# Fitting a nanobody to a Barnesiella DUF4252 protein

An exposed β-strand poses two chemical problems: its backbone needs hydrogen-bond partners, and its greasy side chains need cover. This site on a DUF4252 domain-containing protein from Barnesiella offers such a strand, flanked by aromatic and polar groups. Every structure and binding outcome here is computed; none is measured.

Target: MLVMKRLYKILITSLLLVGTSVAQAQEGLAIAPLFAGQYNHDKQAVVVLIKGDKLKEYHLSLFRSIAITDRPDDVALFEAAVRADSSKANNSETVKSGNNTIAGYYQLPPASPGGENRFILFRKLSPDDATLIYLEGHTQLDRLIKLFINKKQ

Starting nanobody: QVQLVESGGGSVQAGGSLRLSCAASGNTLRHYIMGWFRQAPGKEREGVAALIGYVGLAYYADSVKGRFTVSLDNAKNTVYLQMNSLKPEDTALYYCAAVRNLEVPIDDLKEYADYWGQGTQVTVSA

This is the structural model for those sequences.
């Protein structure tokens, strides 16, 4: 009885961890694990998740972002994940400074037919500082760039 | 560690304008959600405006939409609340707040604020 209860708890815990990992990977994006919570309590990170009615005026259902400071290894990690997902884009704009890409803006098709477009907005402010934004909605990349990137100051 | 200091409050007649400032020290505001809140006597603190500084996304309570504007000056590390067409109902103690971790609709920012200012009084007479 007690041994079976312990085995049952171990199996359930292992299944939940696998299920959680598969669900993050099933978003189909290399950036998905970055939003799994490891930055939520990091003093060098700012993490945002916005859902609900306030996004409807932008034709968005989801806004997620991570801004990191003084974290060169995490900047490199973000760059690599964004680069991997950029191959899935059906529309993109990049910004370069010399030979270095310092920003990338990508529109990805929905994860499933009839779903919402997905968007990745990445800016490297320095080798140590970056902002990664992930969006979902029924909109287009040019509208989001105008709204969030090229907004008149 | 972020310290926030509000200023610019005062007394004004209905229809008037004020600009509140919230100066920050310790860390840069461009990485935060910056919120303005207010509390009238005998009422709960309520959200007025919010700004995600690094993308310029601003939200306003319905009661102030079209009259108030939030902005950020990165060079001065200061967020502003421009308040126009003030009404007696806008009388309150106004606070700014900074958020590093937010997982809710923007209307609930007060539950996730990491840092608060001490507040600045705004009084609007009829």
């Amino acid at each position: 009885m007690l041994v079976m209860k312990r085995l049952y708890k171990i199996l359930i815990t292992s299944l939940l961890l696998v299920g959680t990992s598969v669900a993050q990977a099933q978003e189909g994006l290399a950036i998905a694990p970055l939003f799994a919570g490891q930055y939520n309590h990091d003093k060098q990170a700012v993490v945002v998740l916005i859902k609900g009615d306030k996004l409807k005026e932008y034709h968005l259902s989801l806004f997620r972002s991570i801004a990191i400071t003084d974290r060169p290894d995490d900047v490199a990690l973000f760059e690599a994940a964004v680069r991997a997902d950029s191959s899935k884009a059906n529309n993109s704009e990049t910004v370069k400074s010399g030979n270095n890409t310092i920003a990338g803006y990508y529109q990805l098709p929905p994860a499933s037919p009839g779903g919402e477009n997905r968007f990745i907005l990445f800016r490297k402010l320095s080798p140590d500082d970056a902002t990664l934004i992930y969006l979902e909605g029924h909109t287009q990349l040019d509208r989001l760039i105008k709204l969030f990137i090229n907004k008149k100051q | 560690q972020v310290q926030l200091v509000e200023s610019g409050g005062g007394s004004v007649q209905a229809g008037g304008s004020l600009r509140l400032s919230c100066a920050a020290s310790g860390n840069t505001l461009r990485h935060y959600i910056m919120g303005w809140f207010r509390q009238a006597p005998g009422k709960e603190r309520e959200g007025v405006a919010a700004l995600i500084g690094y993308v310029g996304l601003a939200y306003y309570a319905d009661s102030v939409k079209g009259r108030f504007t939030v902005s950020l000056d990165n060079a001065k590390n200061t967020v502003y609340l421009q308040m126009n067409s003030l009404k007696p109902e806008d009388t309150a103690l106004y606070y700014c707040a900074a958020v590093r971790n937010l997982e809710v609709p923007i209307d609930d920012l007060k539950e996730y604020a990491d840092y608060w200012g001490q507040g600045t009084q705004v009084t609007v007479s009829a």

Numbering runs sequentially along each chain, without an antibody scheme. Initially, the binder's CDR3 pairs with the target strand at Val47 and Leu49, while CDR2 lies against target Tyr58, Phe63 and Phe148.

## 1. Binder positions 33 and 58

With p.Ile33Tyr and p.Ala58Val, the predicted grip loosens sharply compared with the starting design. No reliable pose emerges. Ile33 had rested against target Val48, where a tyrosine ring may be too bulky, though the swap at 58 could contribute.

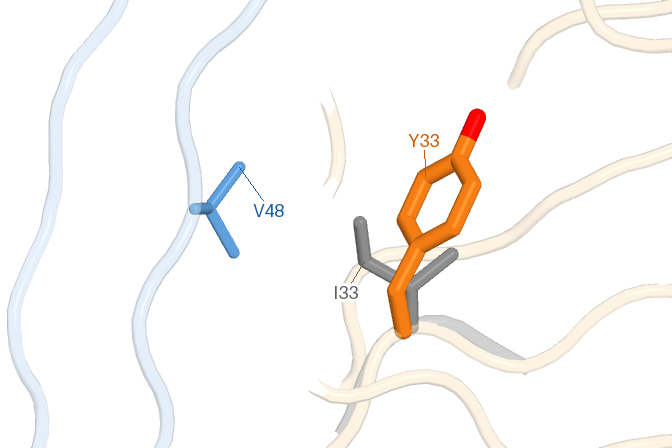
Swap p.Ile33Tyr near target Val48, overlaid on the earlier pose, with the old side chain gray, the new orange and target residues blue. Only one of the repeated predictions is pictured each time, with dashes for its possible hydrogen bonds; the text follows the consensus of the predictions, so the two can differ.

## 2. Binder positions 56 and 102

Owing to p.Gly56Glu and p.Leu102Arg, the modelled complex weakens greatly. Its pose becomes uncertain. Gly56 had made a backbone hydrogen bond to target Lys151, and Leu102 had paired with the strand while covering target Val48. Either spot may resist a long, charged side chain.

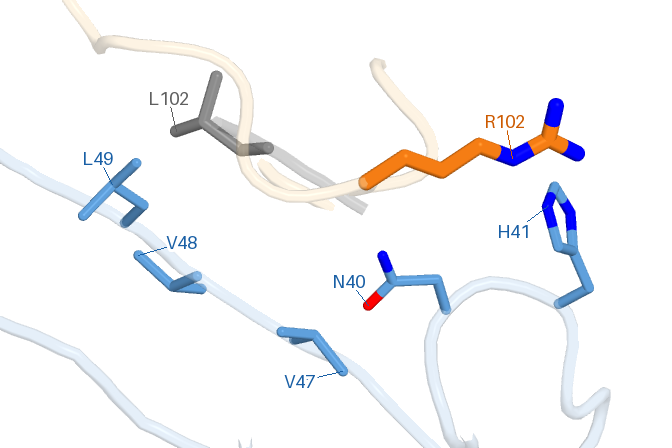
Swap p.Leu102Arg beside target Val47, Val48 and Leu49.

## 3. Binder positions 30, 100 and 102

Once p.Arg30Lys, p.Arg100Ala and p.Leu102Ala are in, expected affinity is lower. The binder cannot be placed with confidence. Arg100 and Leu102 had covered target Lys43, Val46 and Val48; alanines could keep the backbone pairing but would probably leave that surface exposed.

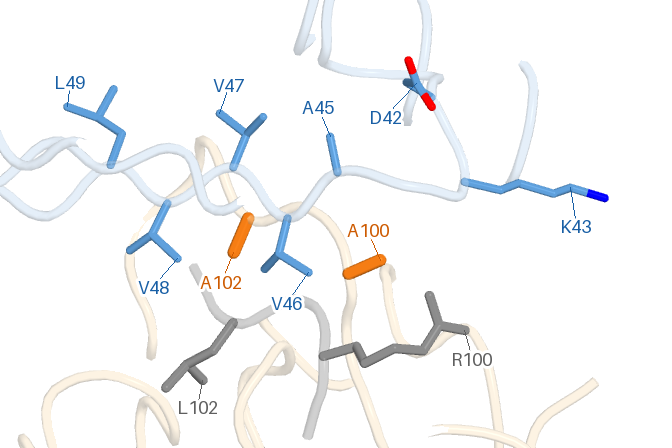
Swaps p.Arg100Ala and p.Leu102Ala along target Lys43 and Val46 to Leu49.

## 4. Binder positions 33 and 57

The variant carrying p.Ile33Arg and p.Leu57Met shows a large predicted loss of affinity. No dependable pose remains. Arginine would bring charge toward target Val48, and flexible methionine may fit target Tyr58, Phe63 and Phe148 less snugly than leucine.

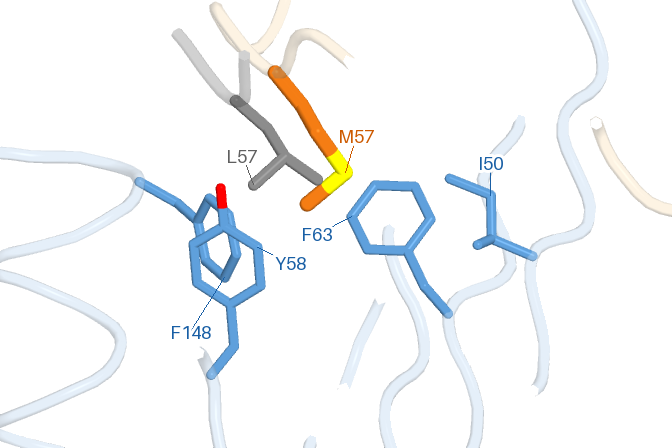
Swap p.Leu57Met among target Tyr58, Phe63 and Phe148.

## 5. Binder positions 31 and 101

For p.His31Arg with p.Asn101Leu, the model gives improved binding. Where histidine simply leaned against target Thr69, arginine hydrogen-bonds to it and forms a salt bridge with target Asp129. Leu101 trades asparagine's hydrogen bond to the target Asn40 backbone for packing against Asn40 and Val47. Both plausibly help, and the pair becomes the best design so far.

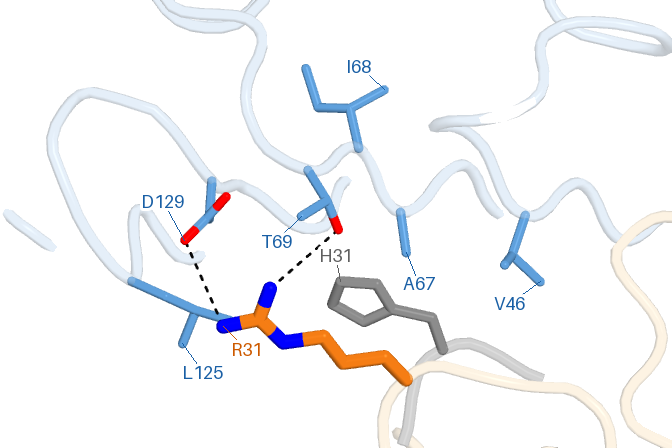
Swap p.His31Arg near target Thr69 and Asp129.

## 6. Binder positions 55, 100 and 112

The computed effect of p.Val55Leu, p.Arg100Gly and p.Tyr112Met is strongly unfavorable. The pose is unresolved. Glycine strips away the side chain lying over target Lys43 and Val46 and may loosen the paired backbone. Leucine might also crowd target Phe63 and Ile133, which valine had contacted.

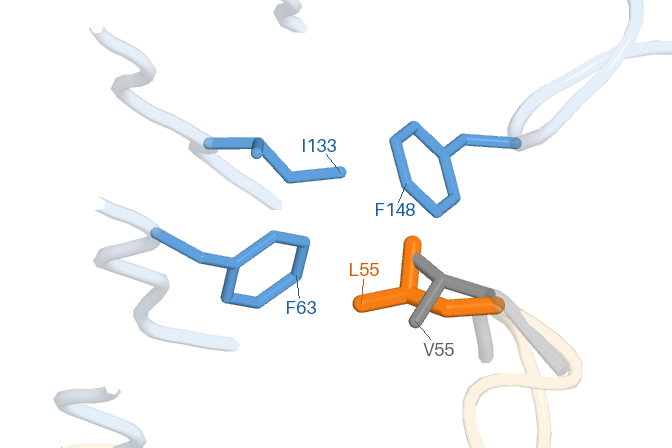
Swap p.Val55Leu, overlaid on the earlier pose, near target Phe63 and Ile133.

## 7. Binder positions 58 and 112

With p.Ala58Thr and p.Tyr112Asn, the predicted grip tightens. Neither new residue makes a persistent contact, and Tyr112 had only grazed target His41, so contacts do not explain the gain. Both swaps carry forward.

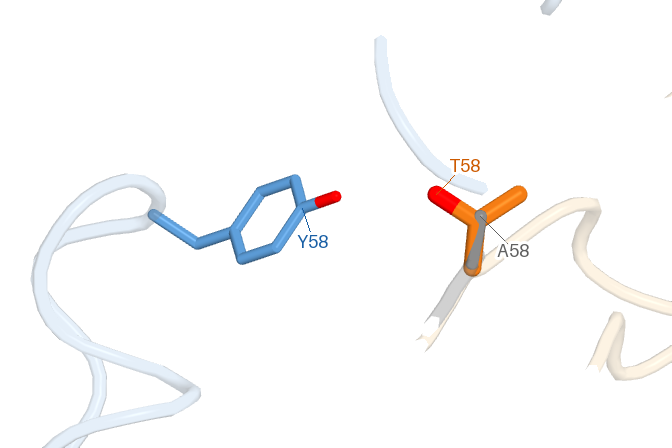
Swap p.Ala58Thr near target Tyr58.

## 8. Binder positions 55 and 103

After p.Val55Ala and p.Glu103Val, the modelled complex stays about as strong as before. Ala55 keeps target Phe63 but loses Ile133, while Val103 settles against target Leu49, which glutamate only brushed. Binder Arg100 also gains a hydrogen bond to the target Lys43 backbone. Gains and losses may cancel; neither swap is kept.

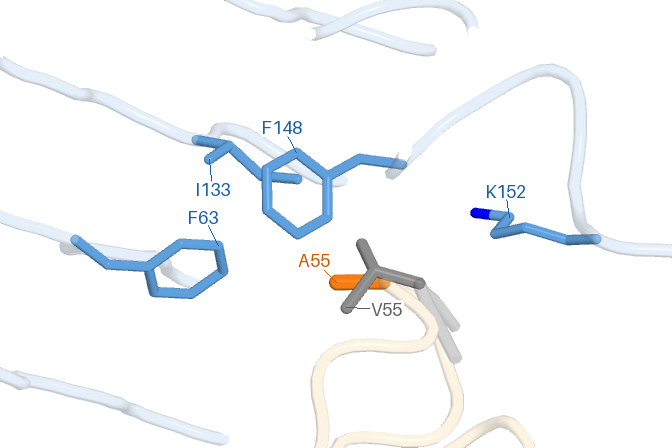
Swap p.Val55Ala near target Phe63 and Ile133.

## 9. Binder positions 99, 103 and 104

Once p.Val99Ala, p.Glu103Val and p.Val104Gly are in, expected affinity is higher. Val103 again gives target Leu49 a nonpolar neighbor. Gly104 keeps the backbone bond to Leu49 but gives up target Ile50, which binder Tyr59 now contacts. Position 99 remains marginal.

Binder Arg100 loses its hydrogen bond to target Asp42, and binder Leu102 leaves target Val48. The repacking apparently outweighs these losses, though no single swap can be credited. This is now the best design so far.

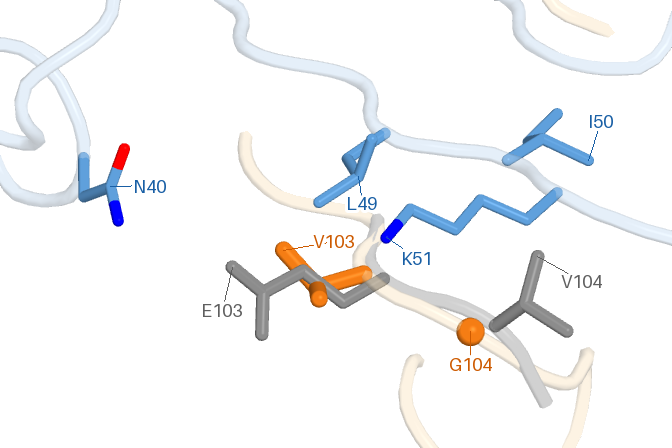
Swaps p.Val104Gly and p.Glu103Val beside target Leu49 and Ile50.

## 10. Binder positions 30, 33 and 102

Against that design, the binder carrying p.Arg30Lys, p.Ile33Ala and p.Leu102Val shows a predicted loss of affinity. Ile33 had covered target Val46 and Val48; alanine scarcely reaches Val46. Val102 keeps the strand pairing but contacts target Val48 instead of Ile50. Reduced nonpolar cover is a likely cause.

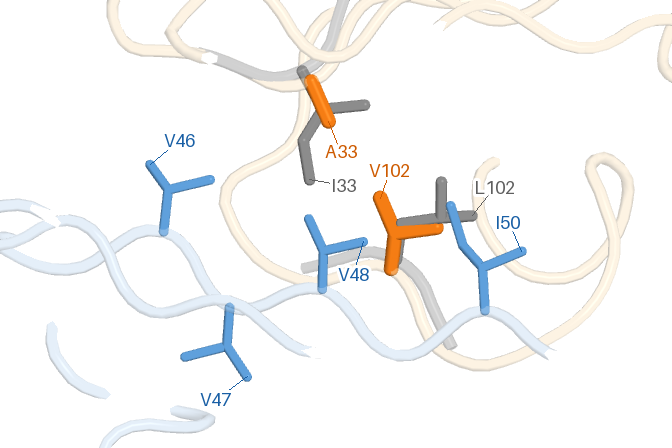
Swaps p.Leu102Val and p.Ile33Ala near target Val46, Val48 and Ile50.

## 11. Binder positions 30, 55 and 102

For p.Arg30Lys, p.Val55Ala and p.Leu102Val, the model gives impaired binding. The shorter side chains at 55 and 102 lose target Ile133 and Ile50, respectively. New contacts, from binder Ile52 to target Phe63 and a hydrogen bond from binder Thr58 to target Tyr58, seem not to compensate.

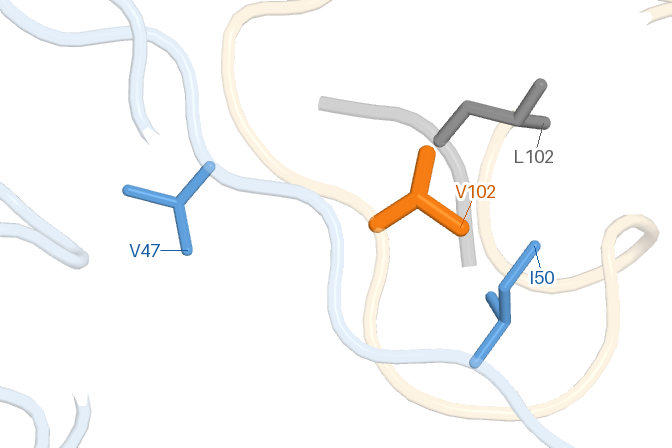
Swap p.Leu102Val near target Val47 and Ile50.

## 12. Binder positions 32, 33 and 57

The computed effect of p.Tyr32Phe, p.Ile33Thr and p.Leu57His is strongly unfavorable. No credible pose is found. Tyr32 had been peripheral, so suspicion falls on the polar groups now facing target Val46 and Val48 and the aromatic cluster around target Phe63.

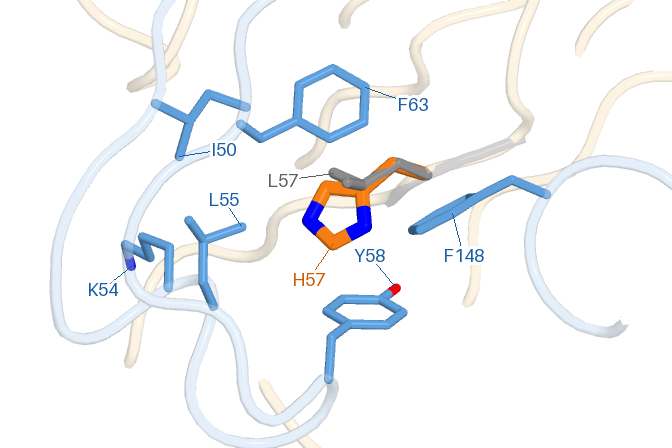
Swap p.Leu57His, overlaid on the earlier pose, among target Tyr58, Phe63 and Phe148.

## 13. Binder positions 31 and 58

With p.Arg31His and p.Thr58Leu, the predicted grip loosens. Histidine still touches target Thr69 but forfeits the hydrogen bond and the salt bridge to target Asp129. Leu58 gains a backbone hydrogen bond to target Tyr58. The result fits a useful role for arginine, without isolating it.

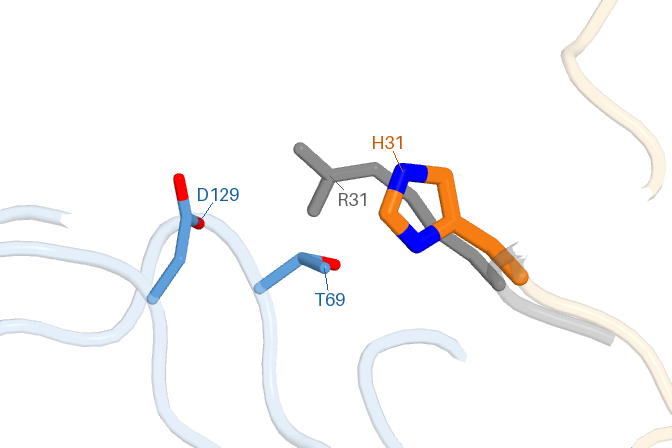
Swap p.Arg31His near target Thr69 and Asp129.

## 14. Binder positions 30 and 102

Owing to p.Arg30Lys and p.Leu102Val, the modelled complex weakens. Neither residue at 30 holds a lasting contact, while Val102 keeps its backbone bonds but loses target Ile50. Leucine's reach probably matters, and this pair alone could account for the setbacks in variants 10 and 11.

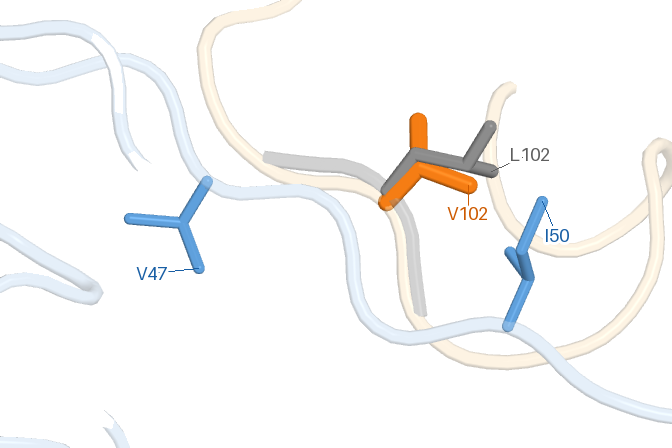
Swap p.Leu102Val beside target Val47 and Ile50.

## 15. Binder positions 31, 101 and 102

Once p.Arg31Lys, p.Leu101Ile and p.Leu102Gly are in, expected affinity is much lower. Lysine keeps the charge but loses both polar links to target Thr69 and Asp129. Ile101 loses target Val47, and Gly102 loses target Ile50. The backbone bonds at 102 survive, suggesting that pairing alone is insufficient.

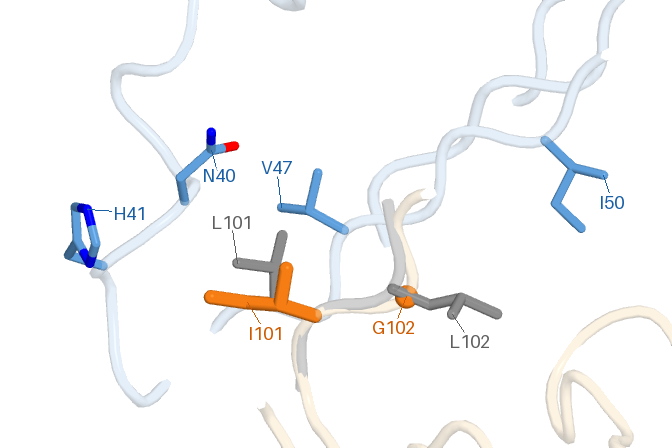
Swaps p.Leu102Gly and p.Leu101Ile near target Asn40, Val47 and Ile50.

## What this target asks of a binder

The overall best is variant 9, which also inherits the swaps of variants 5 and 7. It has a confidently modelled interface and is predicted to bind far better than the start.

Final nanobody: QVQLVESGGGSVQAGGSLRLSCAASGNTLRRYIMGWFRQAPGKEREGVAALIGYVGLTYYADSVKGRFTVSLDNAKNTVYLQMNSLKPEDTALYYCAAARLLVGPIDDLKENADYWGQGTQVTVSA

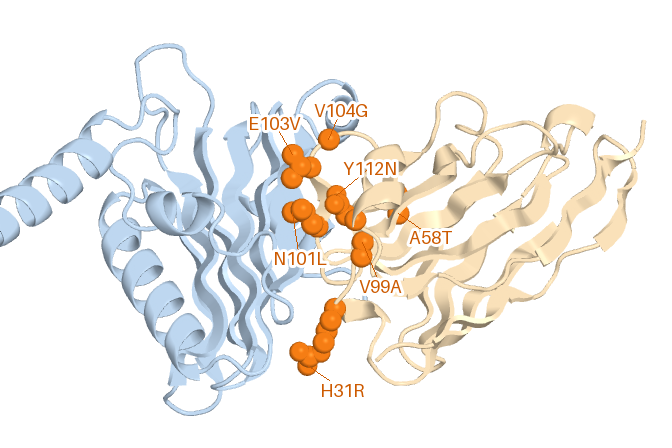
The final complex, with the target pale blue, the binder pale orange and side chains changed from the start as orange spheres.

The predictions favor a CDR3 that pairs with target Val47 and Leu49 through binder positions 100, 102 and 104 and covers the strand with side chains: long Arg100, leucines at 101 and 102, and nonpolar Val103. Glycine suffices at 104.

Around this core, they favor aliphatic Ile33 over target Val46 and Val48, and Val55 and Leu57 against the target's Phe63 patch. At the polar rim, Arg31 suits target Thr69 and Asp129. Binder Tyr54, never swapped, hydrogen-bonds to target Ser65.

Although the swaps always come in groups, the predictions argue against shortening 100 or 102, putting charged or polar groups at 33, 57 or 102, or assuming that lysine can stand in for Arg31.